Nanobody variants against a BrnT family toxin

The target is a BrnT family toxin from Burkholderiaceae: MEIEFDPAKDAGNRRKHGVSLAVAAELNWRAAQVEADDRFDYEEDRFIGYAPLGERVYCVAFTYRGDAVRIISLRKANRREVQRYEQQT

The starting binder is a nanobody: QVQLVESGGGLVQPGGSLRLSCAASGFTMSKSLMTWVRQAPGKGPEWIAVIRGEIVVYRTDSTKGRFTISRDNAKNTLYLQMTSLKPEDTALYYCAKANIRRKTLDYRGPGTQVTVSS

Predicted structure:
């Protein structure tokens, strides 16, 4: 699976969340729990995923660009999100 | 020409398992949002799950934990693994190429019948 991202958004994500968007390539995407991101009227399909990396669950916002997954944002999941993820496994 | 052909349906007892297959031709499945949909007599269609690439992007609550969507890119084939089957799972099951933004189906197969009965 190919991961891509905007370098400017990566810089912003590192400042805001302390995580590089490049970390998305290390997520366990096969174990991801995903929902459509309908918060705004986006021009493209957008998704919010919760996926593990080691013992930690991350929250990733993404879209598709052809065969690539384009990462919009990435952060550690909060306690409520981790509990929800664990209940649905 | 686009074709979707389902197989693997049949009669099964409650608690049983089935694996449905959907062979695709005329397009590359891995670049599309693919879905399994079921329709029982007198009811509307229910989208069971949606997958694109390696990522499952939707699962309906009624079958979550019991049904698993997957695909094999080399065979251009979509699968639905069903376990812990219940009488209410009785329906015509068909695969489709989805448009999630419009909530429509671009192409669909004729379906395979699943009947769960003692």
């Amino acid at each position: 699976m190919e991961i891509e991202f905007d370098p400017a958004k990566d810089a912003g994500n590192r400042r805001k969340h302390g995580v590089s968007l490049a970390v998305a390539a290390e997520l366990n995407w096969r174990a991801a729990q995903v929902e459509a991101d309908d918060r705004f009227d986006y021009e493209e399909d957008r998704f919010i995923g919760y996926a593990p990396l080691g013992e930690r669950v991350y929250c990733v916002a993404f879209t598709y660009r052809g065969d690539a997954v384009r990462i919009i944002s990435l952060r550690k999941a909060n306690r409520r999100e981790v509990q929800r993820y664990e209940q649905q496994t | 020409q686009v074709q979707l052909v389902e197989s693997g349906g049949g009669l099964v007892q409650p608690g049983g398992s089935l694996r449905l297959s959907c062979a695709a031709s005329g397009f590359t499945m891995s670049k599309s949002l693919m879905t399994w949909v079921r329709q029982a007599p007198g009811k509307g269609p229910e989208w069971i799950a949606v997958i694109r690439g390696e990522i499952v992007v939707y699962r309906t609550d009624s079958t979550k934990g019991r049904f698993t969507i997957s695909r094999d890119n080399a065979k251009n084939t979509l699968y639905l693994q069903m376990t812990s089957l219940k009488p209410e799972d009785t329906a015509l099951y068909y695969c489709a190429k989805a448009n999630i933004r419009r909530k429509t189906l671009d192409y669909r197969g004729p379906g395979t019948q699943v009947t769960v009965s003692s």

The site spans the target's strand residues Val34, Phe47, Phe62 and Tyr64 and nearby loops. In the binder's CDR2 loop, Arg52 lies against target Tyr64, Ile55 against target Met1, Trp29 and Phe62, and Val57 against target Val34 and Phe47. From CDR3, Ile100 and Arg101 reach an acidic target loop around Asp45.

Every structure and outcome here is computed rather than measured, with effects judged by comparing predicted interfaces. Numbering is sequential along each chain, not by an antibody scheme. All substitutions are made in the incumbent, the best binder design so far.

What do arginine 52 to aspartate and glutamate 54 to aspartate do to predicted affinity? They lower it sharply. Binder Arg52 normally hydrogen-bonds to the target backbone at Tyr64 and Gly66, while Glu54 is peripheral. The variant cannot be placed reliably, but a short, acidic side chain probably replaces arginine poorly beside target Tyr64.

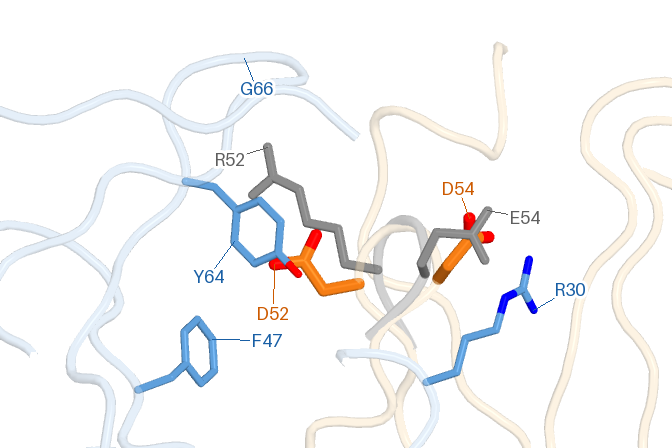
Aspartates 52 and 54 are laid onto the earlier pose near target Arg30 and Tyr64, with old side chains gray, new ones orange and target residues blue. Dashes in these pictures mark polar contacts in a single prediction; the text follows the consensus of the predictions, so the two can differ.

After arginine 52 to glycine, glutamate 54 to histidine and valine 57 to tyrosine, is the binder expected to attach better? No, far less well, and its position becomes uncertain. Glycine removes the side chain lying along target Tyr64, and tyrosine may crowd target Val34 and Phe47.

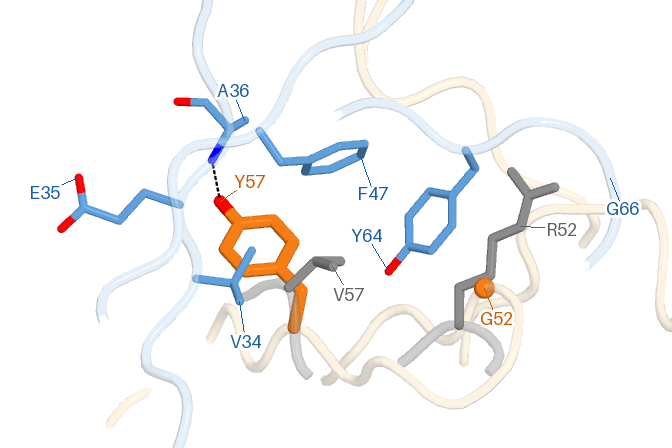
Glycine 52 and tyrosine 57 appear with target Val34, Phe47 and Tyr64.

Is the variant with lysine 31 to arginine, arginine 52 to aspartate and valine 57 to isoleucine a gain, a loss or neutral? A large predicted loss. No dependable structure explains it, though the charge reversal at binder position 52 is a likelier cause than its conservative companions.

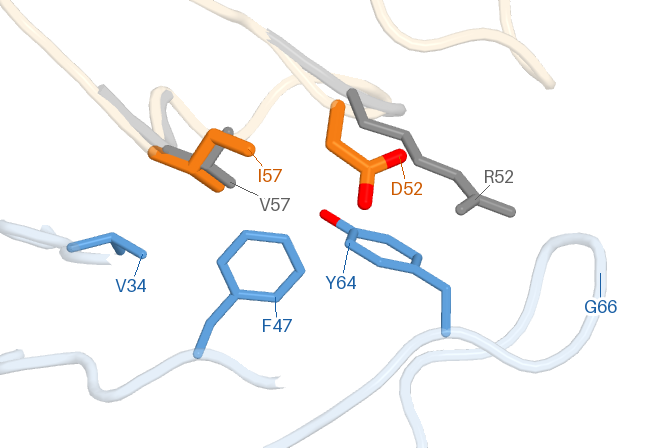
Aspartate 52 and isoleucine 57 are laid onto the earlier pose near target Phe47 and Tyr64.

Do lysine 31 to serine and glycine 53 to leucine leave modelled binding better or worse? Far better, and both carry forward. Where glycine made no lasting contact, Leu53 nestles against target Met1, Tyr64, Asp67 and Ala68, and binder Glu54 now meets that methionine too. Ser31 only grazes the target, so the added nonpolar surface is the likelier reason.

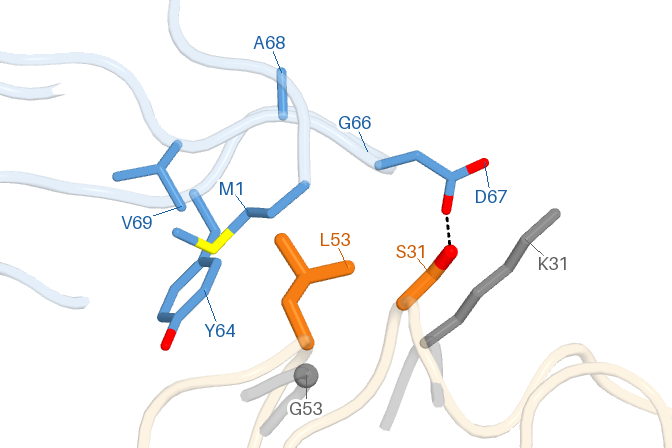
Serine 31 and leucine 53 appear with target Met1, Tyr64, Asp67 and Ala68.

How do leucine 53 to tyrosine and valine 57 to methionine change binding? They erode it severely in the prediction, leaving no trustworthy arrangement. Both positions sit against the target in the incumbent, so the longer side chains may not fit.

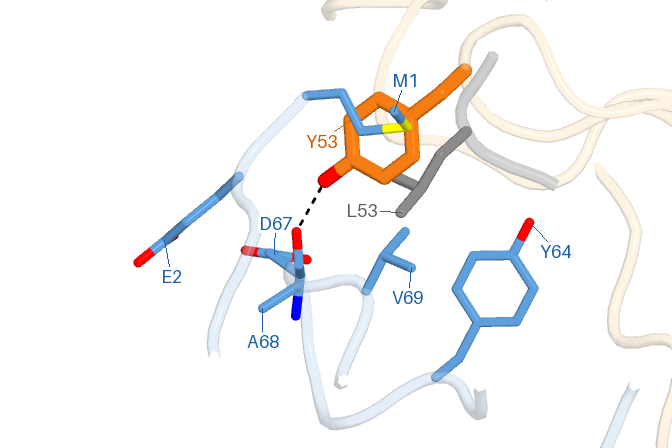
Tyrosine 53 is shown with target Met1, Tyr64 and Ala68.

What do serine 31 to glycine and isoleucine 100 to leucine do to computed affinity? They leave it about unchanged, so the incumbent stays. The binder shifts, and its residue 100 trades target Asp45 for Phe40 and Tyr42. Binder Arg59 gains a hydrogen bond to the backbone of target Ala32, perhaps offsetting those Arg101 loses to target Tyr42 and Glu43.

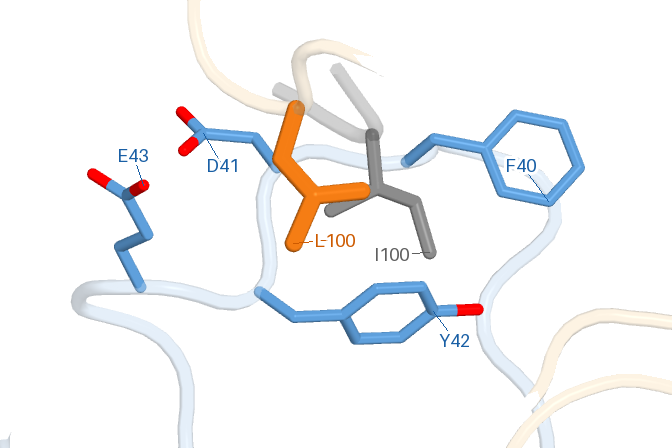
Leucine 100 appears near target Phe40 and Tyr42, with the old binder laid onto the new pose.

After serine 31 to glycine, leucine 33 to phenylalanine and leucine 53 to glycine, does the binder attach better? Yes, it is predicted to, and this variant becomes the incumbent. In CDR1, Leu33 hardly reached the target, whereas Phe33 rests against target Asp45, Phe47 and Tyr64. Its ring plausibly suits this aromatic patch enough to outweigh the lost Leu53 contacts. Binder Arg101 also switches a hydrogen bond from the backbone of target Glu43 to Glu44.

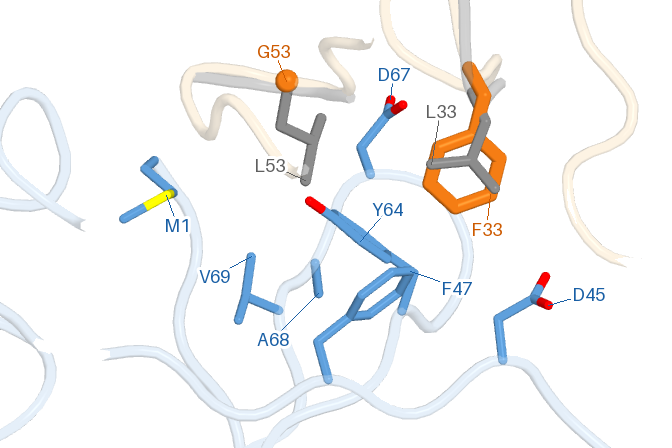
Phenylalanine 33 and glycine 53 appear with target Met1, Asp45, Phe47 and Tyr64.

Are isoleucine 55 to valine, valine 57 to isoleucine and arginine 101 to valine together a gain, a loss or neutral? A large computed loss. The shorter Val55 keeps target Trp29 but loses Met1, Phe62 and Val69. Val101 gives up a salt bridge to target Asp45 and hydrogen bonds to that loop's backbone. Ile57 retains valine's partners, so the other substitutions look more responsible.

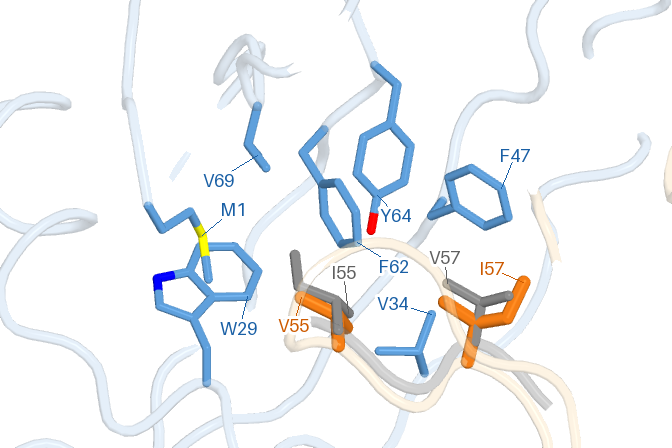
Valine 55 and isoleucine 57 appear with target Trp29, Val34, Phe47 and Phe62.

Do serine 30 to arginine, glycine 31 to serine and valine 57 to isoleucine leave binding better or worse? Neither; predicted binding is about equal, and none is kept. Arg30 replaces a hydrogen bond to target Asp67 with a salt bridge, possibly an even trade, while the other positions change their contacts little.

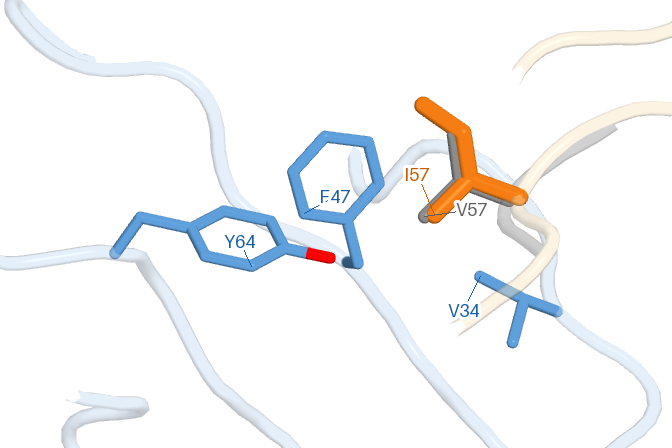
Isoleucine 57 is shown with target Val34, Phe47 and Tyr64.

How do valine 56 to phenylalanine, arginine 59 to phenylalanine and isoleucine 100 to tyrosine change modelled binding? They erode it greatly. Binder Val56 and Arg59 only skim the target, while Ile100 sits against target Asp45 and Phe47. Aromatic bulk may be hard to accommodate, but the variant's structure is too uncertain to say where.

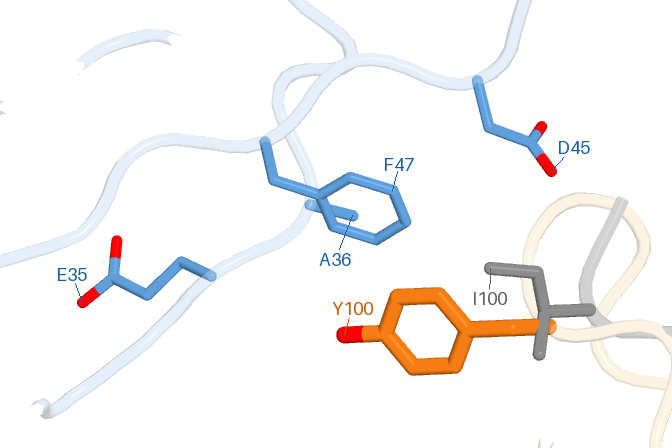
Tyrosine 100 is shown with target Asp45 and Phe47.

What do arginine 52 to methionine, isoleucine 55 to methionine and arginine 101 to glutamine do to expected affinity? They lower it steeply, and no reliable complex emerges. The variant removes positive charges facing an acidic target, including the partner of target Asp45, and reshapes a well-seated hydrophobic side chain. Any of these could matter.

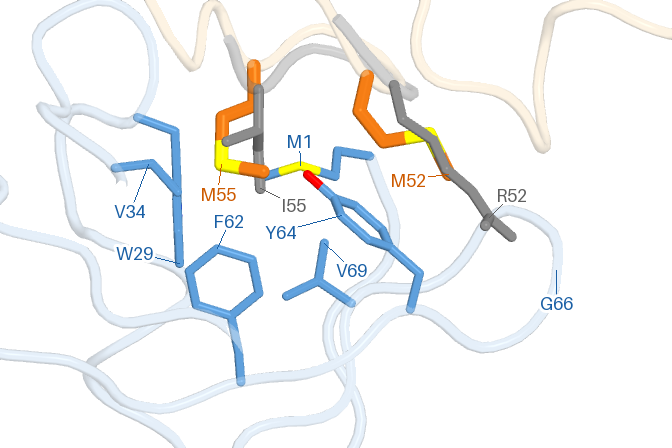
Methionines 52 and 55 appear with target Trp29, Phe62 and Tyr64.

After serine 30 to glutamate and valine 56 to alanine, is the binder predicted to attach better? No, less well. Glu30 loses serine's hydrogen bond to target Asp67, plausibly because like charges repel, while Ala56 stays marginal. Binder Ile100 also lets go of target Asp45, and Arg101 of the backbone of target Glu44.

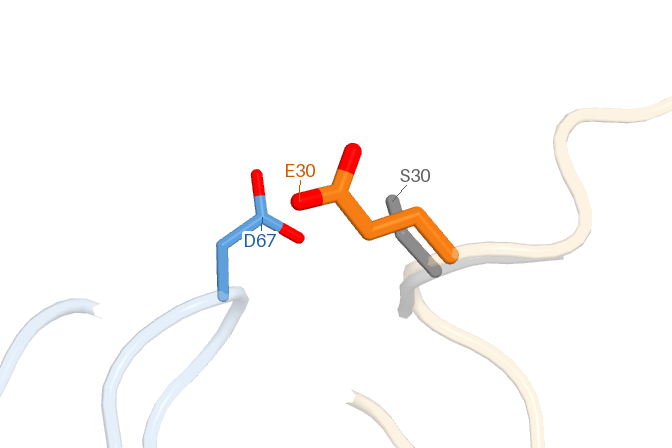
Glutamate 30 is shown with target Asp67.

Is the variant with glycine 31 to alanine, phenylalanine 33 to glycine and arginine 52 to phenylalanine a gain, a loss or neutral? A large loss in predicted binding. Gly33 abandons target Asp45, Phe47 and Tyr64. Phe52 still holds target Tyr64 but lacks the hydrogen bond to Gly66, and the binder's CDR3 loosens too. These losses probably add together.

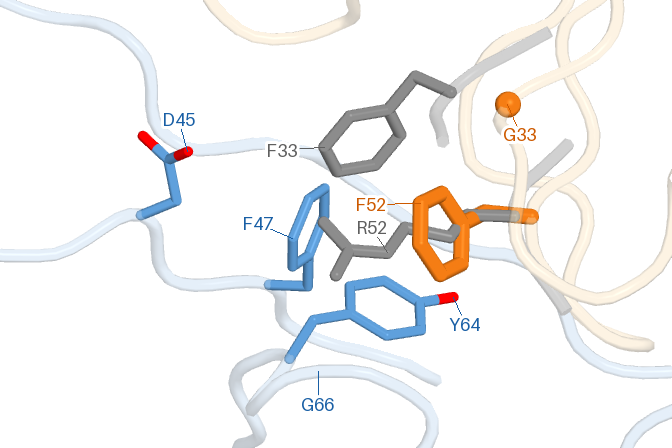
Glycine 33 and phenylalanine 52 appear with target Phe47, Tyr64 and Gly66.

Do valine 56 to tyrosine and arginine 59 to lysine leave computed binding better or worse? Far worse, which the faint contacts at these positions do not explain. The effect may be indirect, since binder Ile55 loses target Val69 and binder Ile100 loses target Asp45.

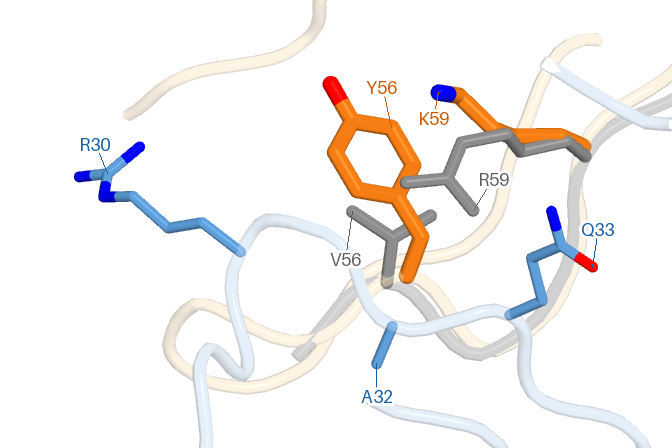
Tyrosine 56 and lysine 59 appear with target Arg30, Ala32 and Gln33.

How do glycine 53 to leucine and isoleucine 100 to leucine change predicted binding? They boost it, and both join the incumbent. Leu53 again covers target Met1, Tyr64, Asp67 and Ala68, now with binder Phe33 present, and binder Val57 also reaches that tyrosine. Leu100 keeps target Phe47 but not Asp45, and Arg101 loses its bond to target Glu44, so position 53 probably supplies the gain.

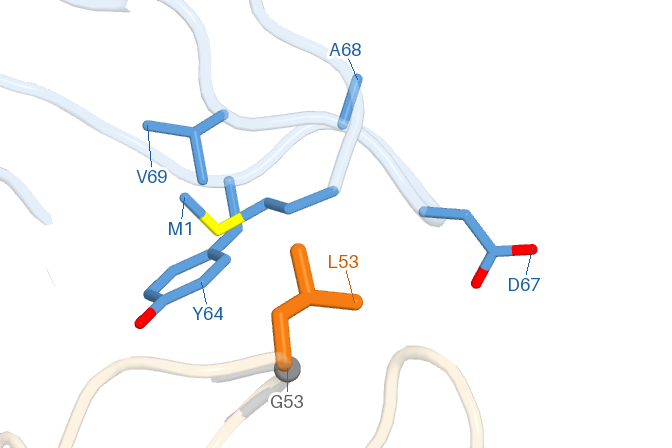
Leucine 53 is shown with target Met1, Tyr64, Asp67 and Ala68.

What do glycine 31 to serine and arginine 52 to tyrosine do to modelled affinity? They lower it sharply. Backbone hydrogen bonds disappear between binder residue 31 and target Asp67, and between residue 52 and target Tyr64. Tyr52 still touches target Tyr64 and bonds to Gly66, suggesting that these contacts cannot make up for a poorer backbone fit or the lost charge.

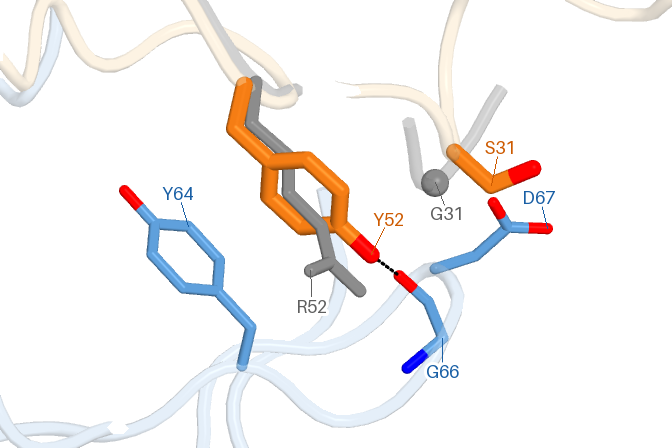
Serine 31 and tyrosine 52 appear with target Tyr64, Gly66 and Asp67.

After glutamate 54 to methionine and valine 57 to isoleucine, is the binder expected to attach better? No, about as before, so the incumbent stays. Met54 exchanges a salt bridge with target Arg30 for nonpolar contact with Trp29, perhaps a balanced swap. Ile57 keeps target Val34 and Phe47 but loses Tyr64.

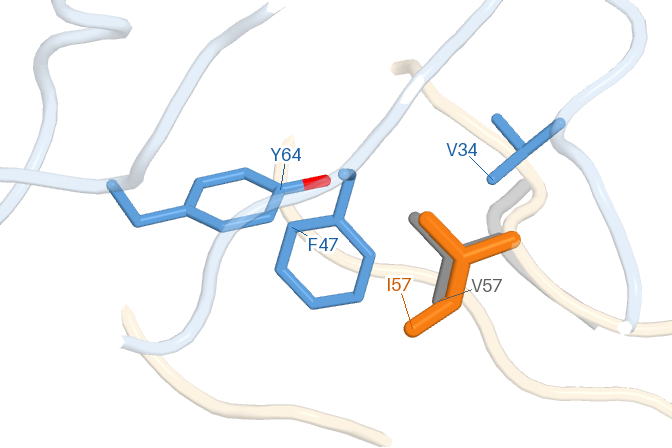
Isoleucine 57 appears with target Val34, Phe47 and Tyr64.

The best design overall carries lysine 31 to glycine, leucine 33 to phenylalanine, glycine 53 to leucine and isoleucine 100 to leucine. Its interface is confidently modelled, and its predicted binding is far better than that of the start.

Its sequence is: QVQLVESGGGLVQPGGSLRLSCAASGFTMSGSFMTWVRQAPGKGPEWIAVIRLEIVVYRTDSTKGRFTISRDNAKNTLYLQMTSLKPEDTALYYCAKANLRRKTLDYRGPGTQVTVSS

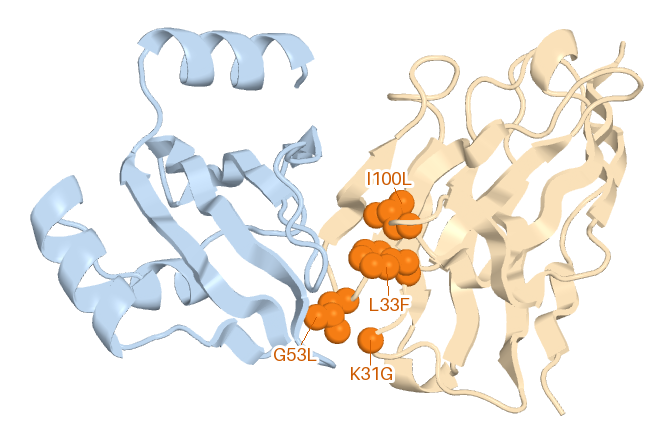
The final complex shows the target in pale blue and the binder in pale orange, with side chains that differ from the start as orange spheres.

What does this target want from a binder? The predictions favor hydrophobic cover around target Phe47 and Tyr64, supplied mostly by CDR2. On the binder, that means an aromatic ring at 33, leucine at 53, isoleucine at 55 to reach target Met1, Trp29 and Phe62, and a compact branched side chain at 57. Position 100 appears to accept leucine or isoleucine, and 54 glutamate or methionine.

Around that core, they favor Arg52 along target Tyr64 and Gly66, glycine at 31 close to target Asp67, and Arg101 toward the target's acidic loop. Every variant replacing either arginine fares far worse, although none changes it alone.

The predictions argue against acidic side chains at binder positions 30 and 52, trimming 33 or 55, and tyrosine or methionine at 57. Variants with aromatics at 53, 56, 59 or 100 also fare badly. Because the substitutions come in groups, each preference remains an inference.